Designing a helical minibinder against HPr

The binder covered a largely helical surface of HPr, the phosphocarrier protein of the phosphotransferase system, from Desulfovibrionaceae. This surface combined small and branched nonpolar side chains with polar and charged ones. All complexes described here were computer models, and every binding outcome was predicted from them rather than measured.

Target sequence: MNSQATRHEDSGEPPAVLRHVCVLDEMGLHARPAARLAQEAQKFSADIRLVSGKQEVDAKSILDILTLAVGNGAKVAIKAVGEDAEEAIEHLERLFRNKFQED

Starting binder sequence: SVFDEIVRLAREVAREINKELEDDEELKELFKPFDKIIFKFIIAEDEDDEDSEKEMEELKREFLELYREFRKFMKQ

Initially, the binder's first helix lay against target Ala31, Arg32, Leu63, Leu66 and Thr67. On its second helix, Asp35 hydrogen-bonded to target Ser61 and the Ile62 backbone, while Glu45 and Asp46 formed salt bridges with target Arg32. All swaps were in the binder, and each design was built from and compared with the best so far, called the working design.

Design 1 combined A14M, F34W and D35E, and predicted binding was reduced. No reliable pose emerged. All three positions had touched target Leu63, so enlarging them together may have crowded it.

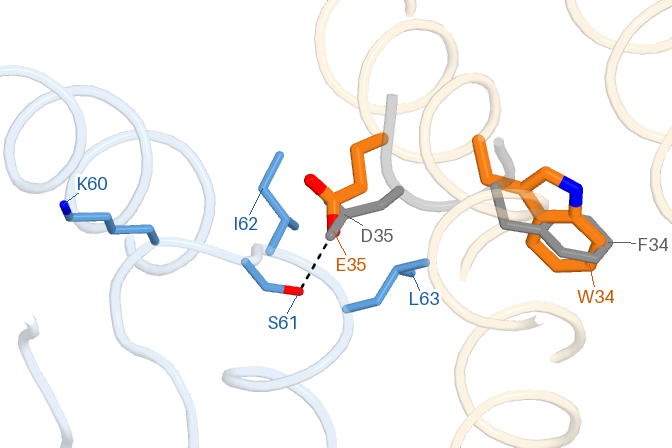
D35E and F34W near target Ser61, Ile62 and Leu63, with old side chains in gray, new ones in orange and target residues in blue. Throughout, dashed lines are the polar contacts of just the one model drawn; some don't hold up in repeat predictions, and the text doesn't count them.

A14R, F39P and E45Q also reduced predicted binding, leaving the binder's placement uncertain. Proline probably disturbed the second helix beside target Gln39, and glutamine lacked the charge that had paired with target Arg32.

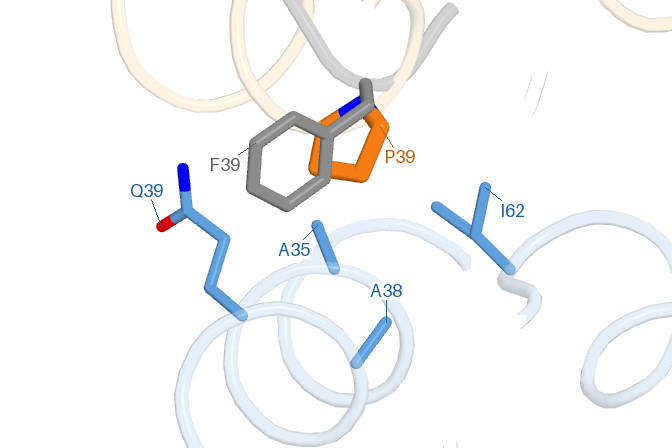
F39P near target Ala35, Gln39 and Ile62.

With F3Y, F34L and E45D, predicted binding was reduced. These conservative swaps altered residues that had met target Arg32 and Leu63, but without a dependable pose the cause remained unclear.

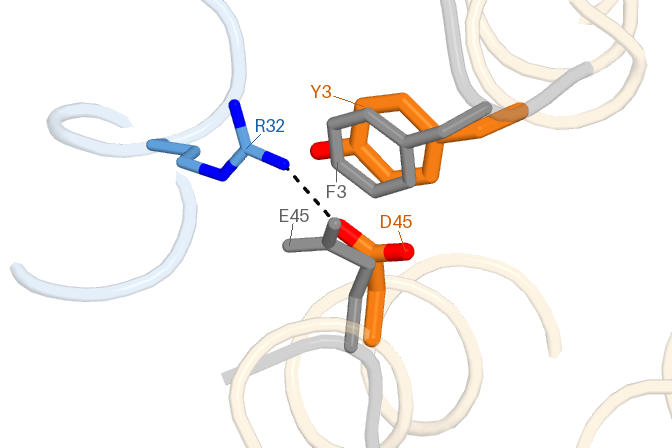
F3Y and E45D beside target Arg32.

Design 4 carried A14L, F39D and I42V and showed reduced predicted binding, again with no settled pose. Aspartate put a charge where a ring had rested on target Gln39, and valine offered less surface to target Ala31 and Ala35.

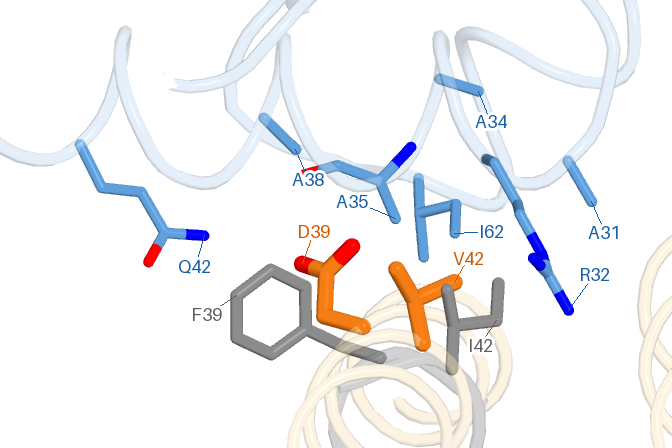
I42V and F39D, laid onto the earlier pose, near target Ala31, Ala35 and Ile62.

E16I, F31Y and F39L greatly improved predicted binding. Binder Phe31 had only grazed target Leu63, whereas tyrosine packed against it and, with its added hydroxyl, hydrogen-bonded to the side chain and backbone of target Asp64. Leu39 traded the contact with target Gln39 for Ala35 and Ile62, a plausible nonpolar match, while Ile16 made no steady contact. Binder Asp35 also gained a bond to the target Leu63 backbone, and Phe34 largely withdrew. No swap could be credited alone, and all three entered the working design.

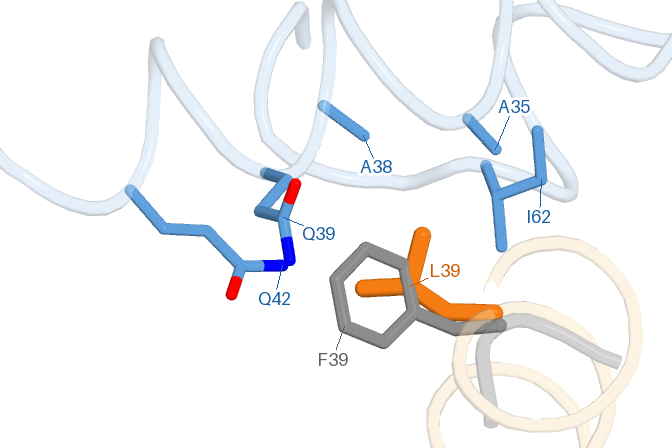
F39L near target Ala35, Gln39 and Ile62.

V7I, N18K and D46M improved predicted binding further and were carried forward. Binder Asn18 had by then only brushed target Asp64 and Thr67; the longer, positive lysine formed a salt bridge with the former and packed on the latter. Met46 gave up a salt bridge but still lay against target Arg32, and position 7 lost its contact with target Ala31. The new charge pair was a likely contributor.

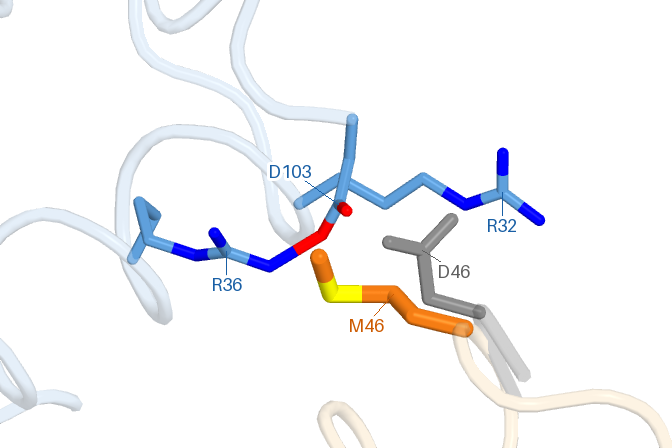
D46M near target Arg32, Arg36 and Asp103.

For F3I, F34Q and I42E, predicted binding was sharply reduced, and no credible pose remained. Binder Ile42 had covered target Ala31, Ala35 and Ile62, a nonpolar patch where a charge would probably be costly. The ring that Phe3 had placed on target Ala31 was also removed.

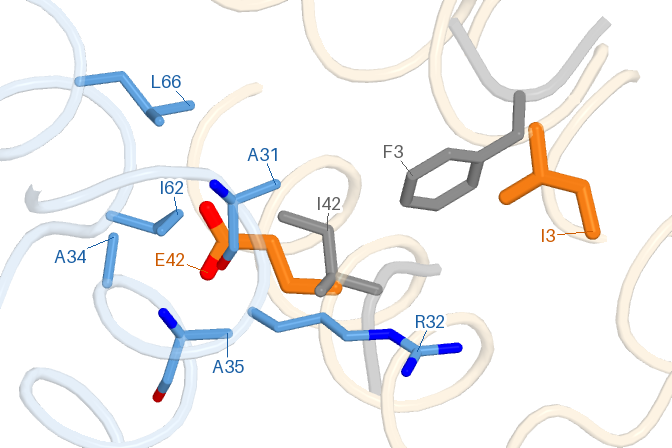
I42E and F3I, laid onto the earlier pose, near target Ala31, Ala35 and Ile62.

Design 8, with I38V, L39K and E45K, had strongly reduced predicted binding. Val38 still touched target Ile62 and Leu63. Lys39, however, exchanged packing on target Ala35 for a hydrogen bond to Gln42, and Lys45 lost the salt bridge to target Arg32, which it would be expected to repel.

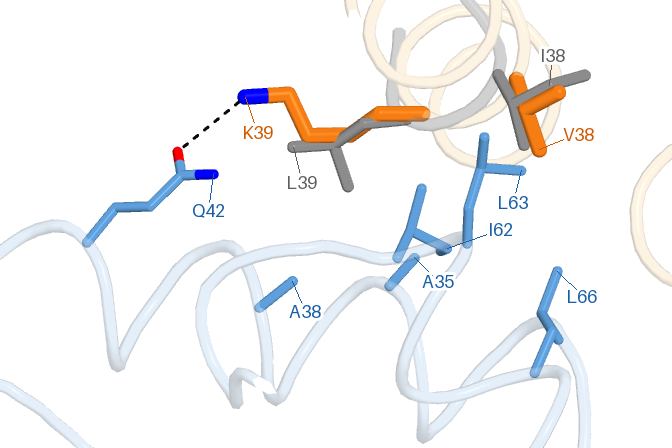
L39K and I38V near target Ala35, Gln42, Ile62 and Leu63.

A14L, D35Y and L39N likewise reduced predicted binding by a wide margin. Tyr35 lay against target Gln42 and Lys60, abandoning the aspartate's hydrogen bonds to target residues 61 to 63, and Leu14 scarcely reached target Leu63. Asn39 bonded to the target backbone, but binder Tyr31, Ile38 and Glu45 all lost contacts, suggesting a wider shift of the interface.

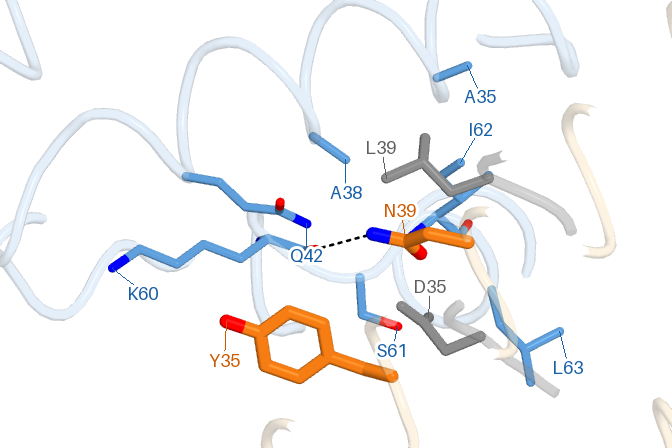
D35Y and L39N near target Gln42, Lys60, Ser61 and Ile62.

After K18R, F34A and I38V, predicted binding was essentially unchanged, so the working design stood. Arginine preserved the salt bridge with target Asp64 and added a bond to the target Glu56 backbone. Val38 retained its packing, and position 34 had little contact to lose.

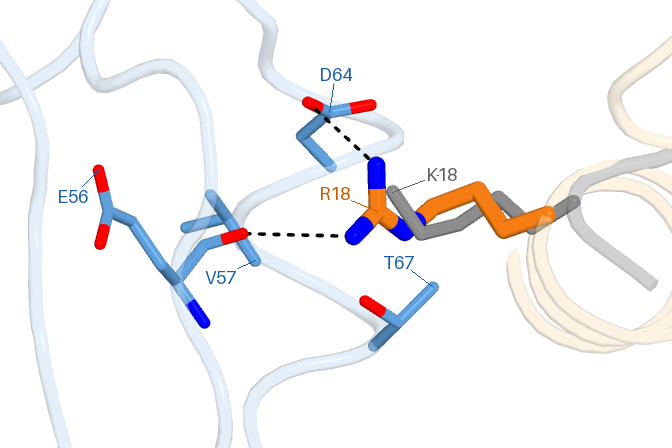
K18R near target Glu56, Asp64 and Thr67.

E26R, I43L and D49T also left predicted binding about the same and were not retained. Binder positions 26 and 49 had no steady target contact before or after. Leu43 settled more firmly against target Ala35 and Gln39 than isoleucine had, without a net benefit.

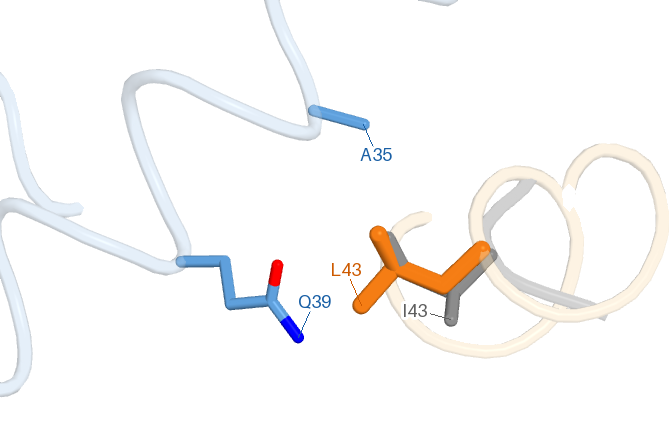
I43L beside target Ala35 and Gln39.

Design 12 introduced K18Q, E45L and M46N, and predicted binding was markedly reduced. Gln18 replaced its predecessor's salt bridge with hydrogen bonds to target Asp64 and Thr67. Leu45 lost target Arg32 and Asn46 hardly reached it, so neutral hydrogen bonds apparently could not offset the lost charge pairs and packing.

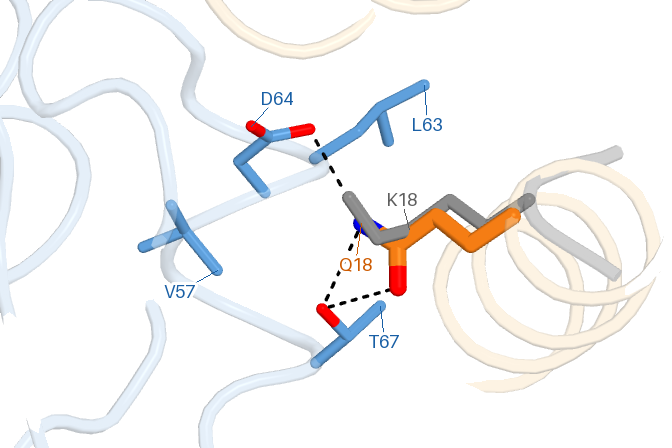
K18Q near target Asp64 and Thr67.

With K18M, I43R and E45K, predicted binding was again much reduced. Met18 packed on target Asp64 and Thr67 but had no charge to offer, and Lys45 disengaged from target Arg32. A new hydrogen bond from Arg43 to target Gln39 did not appear to compensate.

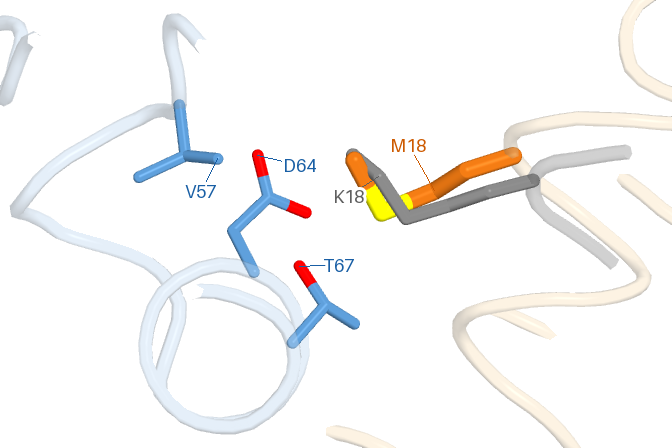
K18M near target Asp64 and Thr67.

V13P, E45D and E62Q greatly reduced predicted binding. Asp45 kept the negative charge but lost the salt bridge to target Arg32, perhaps because it was too short. Binder positions 13 and 62 made no steady target contact, although proline could have distorted the first helix.

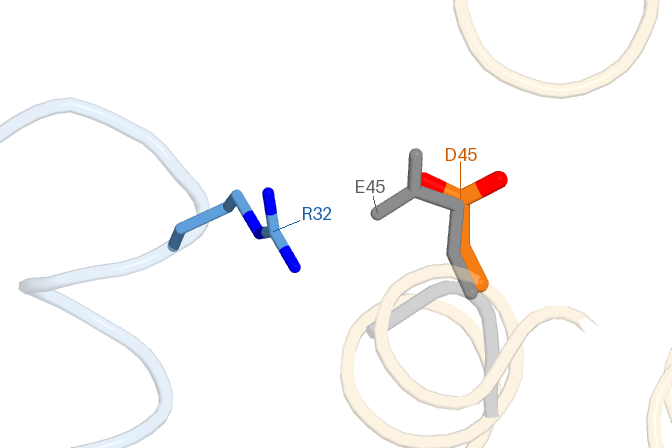
E45D beside target Arg32.

Design 15, comprising R15K, D35I and E45K, showed severely reduced predicted binding and had no trustworthy pose. Arg15 had only skimmed target Thr67, so the other swaps were likelier causes. Isoleucine could not reproduce the aspartate's hydrogen bonds around target Ser61, and lysine reversed the charge facing target Arg32.

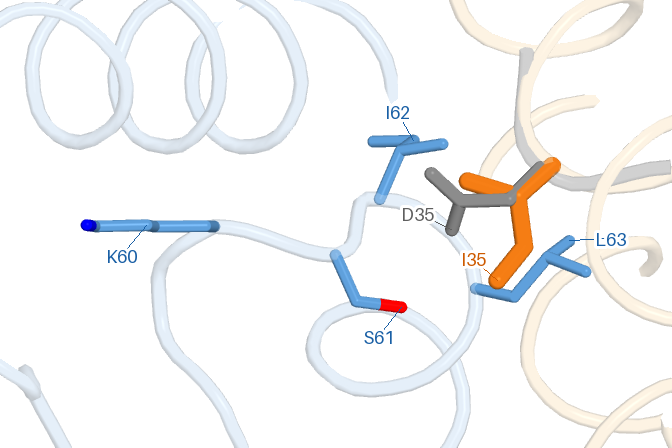
D35I, laid onto the earlier pose, near target Ser61, Ile62 and Leu63.

R15I, F34M and I43L improved predicted binding and joined the working design. Ile15 packed on target Thr67, whose methyl group suits a nonpolar neighbor, and binder Ile7 now reached target Leu66. Leu43 rested on target Gln39, while Met34 stayed marginal. Because I43L had brought no net gain in design 11, better packing along the first helix was a plausible explanation.

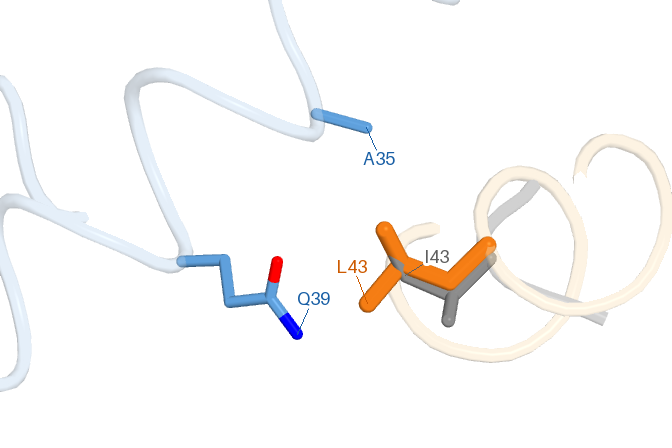
I43L near target Ala35 and Gln39.

Following F3L, I15Q and D35Q, predicted binding was heavily reduced. Gln35 still hydrogen-bonded to target Ser61 but no longer to the backbone of Ile62 and Leu63, where the compact aspartate seemed to fit better. Leu3 lost target Ala31, although Gln15 stayed against target Thr67.

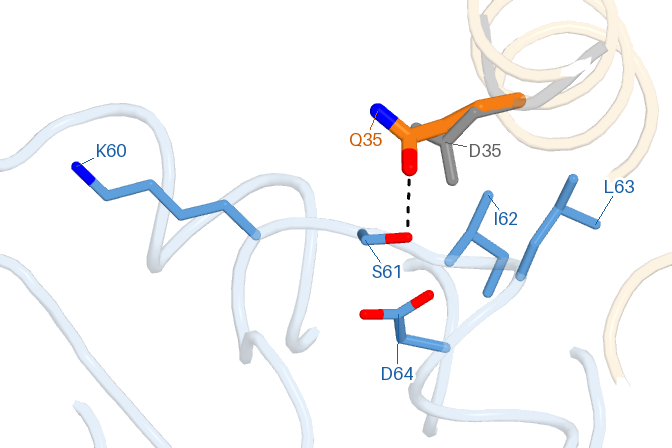
D35Q near target Ser61, Ile62 and Leu63.

Design 18 contained I7T, I38M and I42Y, which reduced predicted binding. Thr7 lost the isoleucine's packing on target Ala31 and Leu66, and Met38 lost target Ile62. Tyr42 kept its predecessor's contacts and added target Leu66, apparently too little to balance those losses.

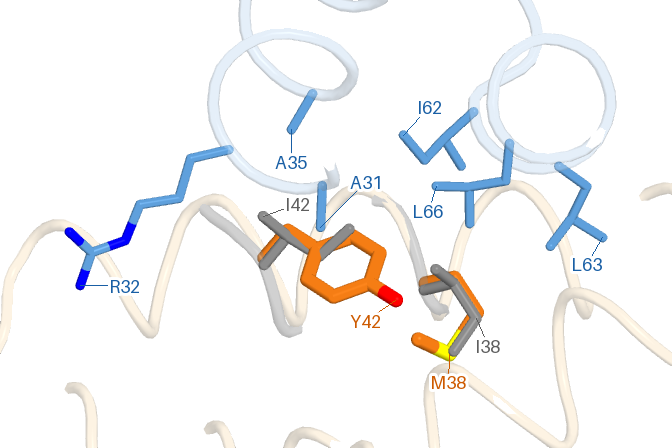
I42Y and I38M near target Ala31, Ala35, Ile62 and Leu66.

With R11Y, Y31V and L43N, predicted binding was substantially reduced. Tyr11 packed on target Leu66 but lacked the arginine's hydrogen bond to its backbone. Val31 lost the bonds to target Asp64 and most contact with Leu63, and Asn43 barely met target Gln39. Binder Phe3, Ile7 and Ile15 also lost packing, suggesting that the first helix had loosened.

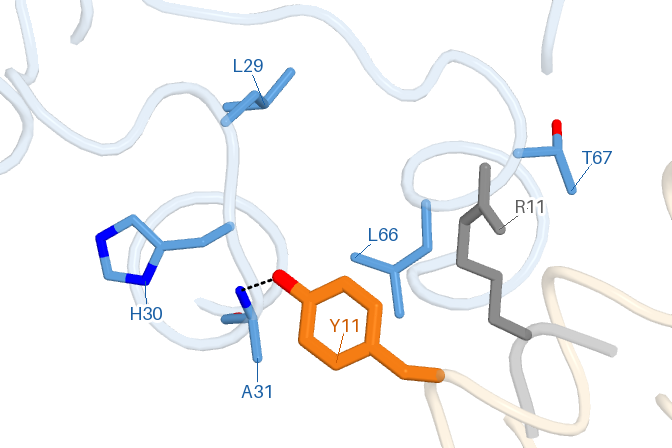
R11Y near target Ala31, Leu66 and Thr67.

Design 16 was the best overall, with a confidently modeled interface and predicted binding greatly improved over the start. It carried V7I, R15I, E16I, N18K, F31Y, F34M, F39L, I43L and D46M.

Final binder sequence: SVFDEIIRLAREVAIIIKKELEDDEELKELYKPMDKIILKFILAEMEDDEDSEKEMEELKREFLELYREFRKFMKQ

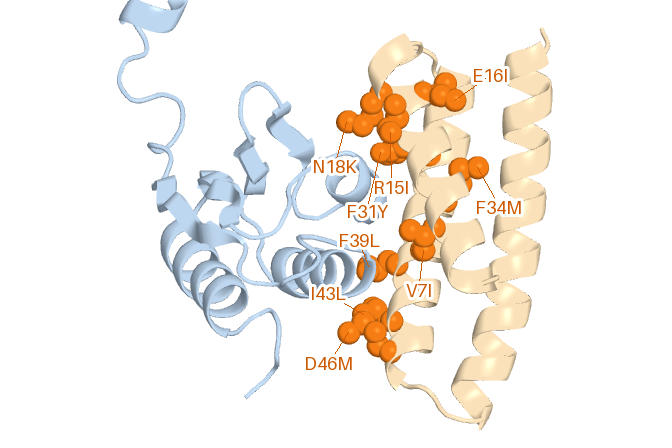
The final complex, with the target in pale blue, the binder in pale orange and side chains that differ from the start as orange spheres.

Because swaps were always made in groups, preferences at single positions were inferences. The predictions favored nonpolar binder residues over target Ala31, Ala35, Ile62, Leu63 and Leu66: Phe3, Ile7, a small Ala14, isoleucine or valine at 38, Leu39 and Ile42. At the margins, Ile15, Leu43 and Met46 covered target Thr67, Gln39 and Arg32, respectively, while position 34 accepted varied side chains.

Around this packing, the predictions favored well-placed polar partners: Asp35 for target Ser61 and the adjoining backbone, Tyr31 and a positive residue at 18 for target Asp64, Arg11 for the target Leu66 backbone, and Glu45 for target Arg32. They argued against replacing binder Asp35 or Glu45, even conservatively, and against helix prolines, loss of the charge at 18, and polar or charged side chains at 39 or a charge at 42.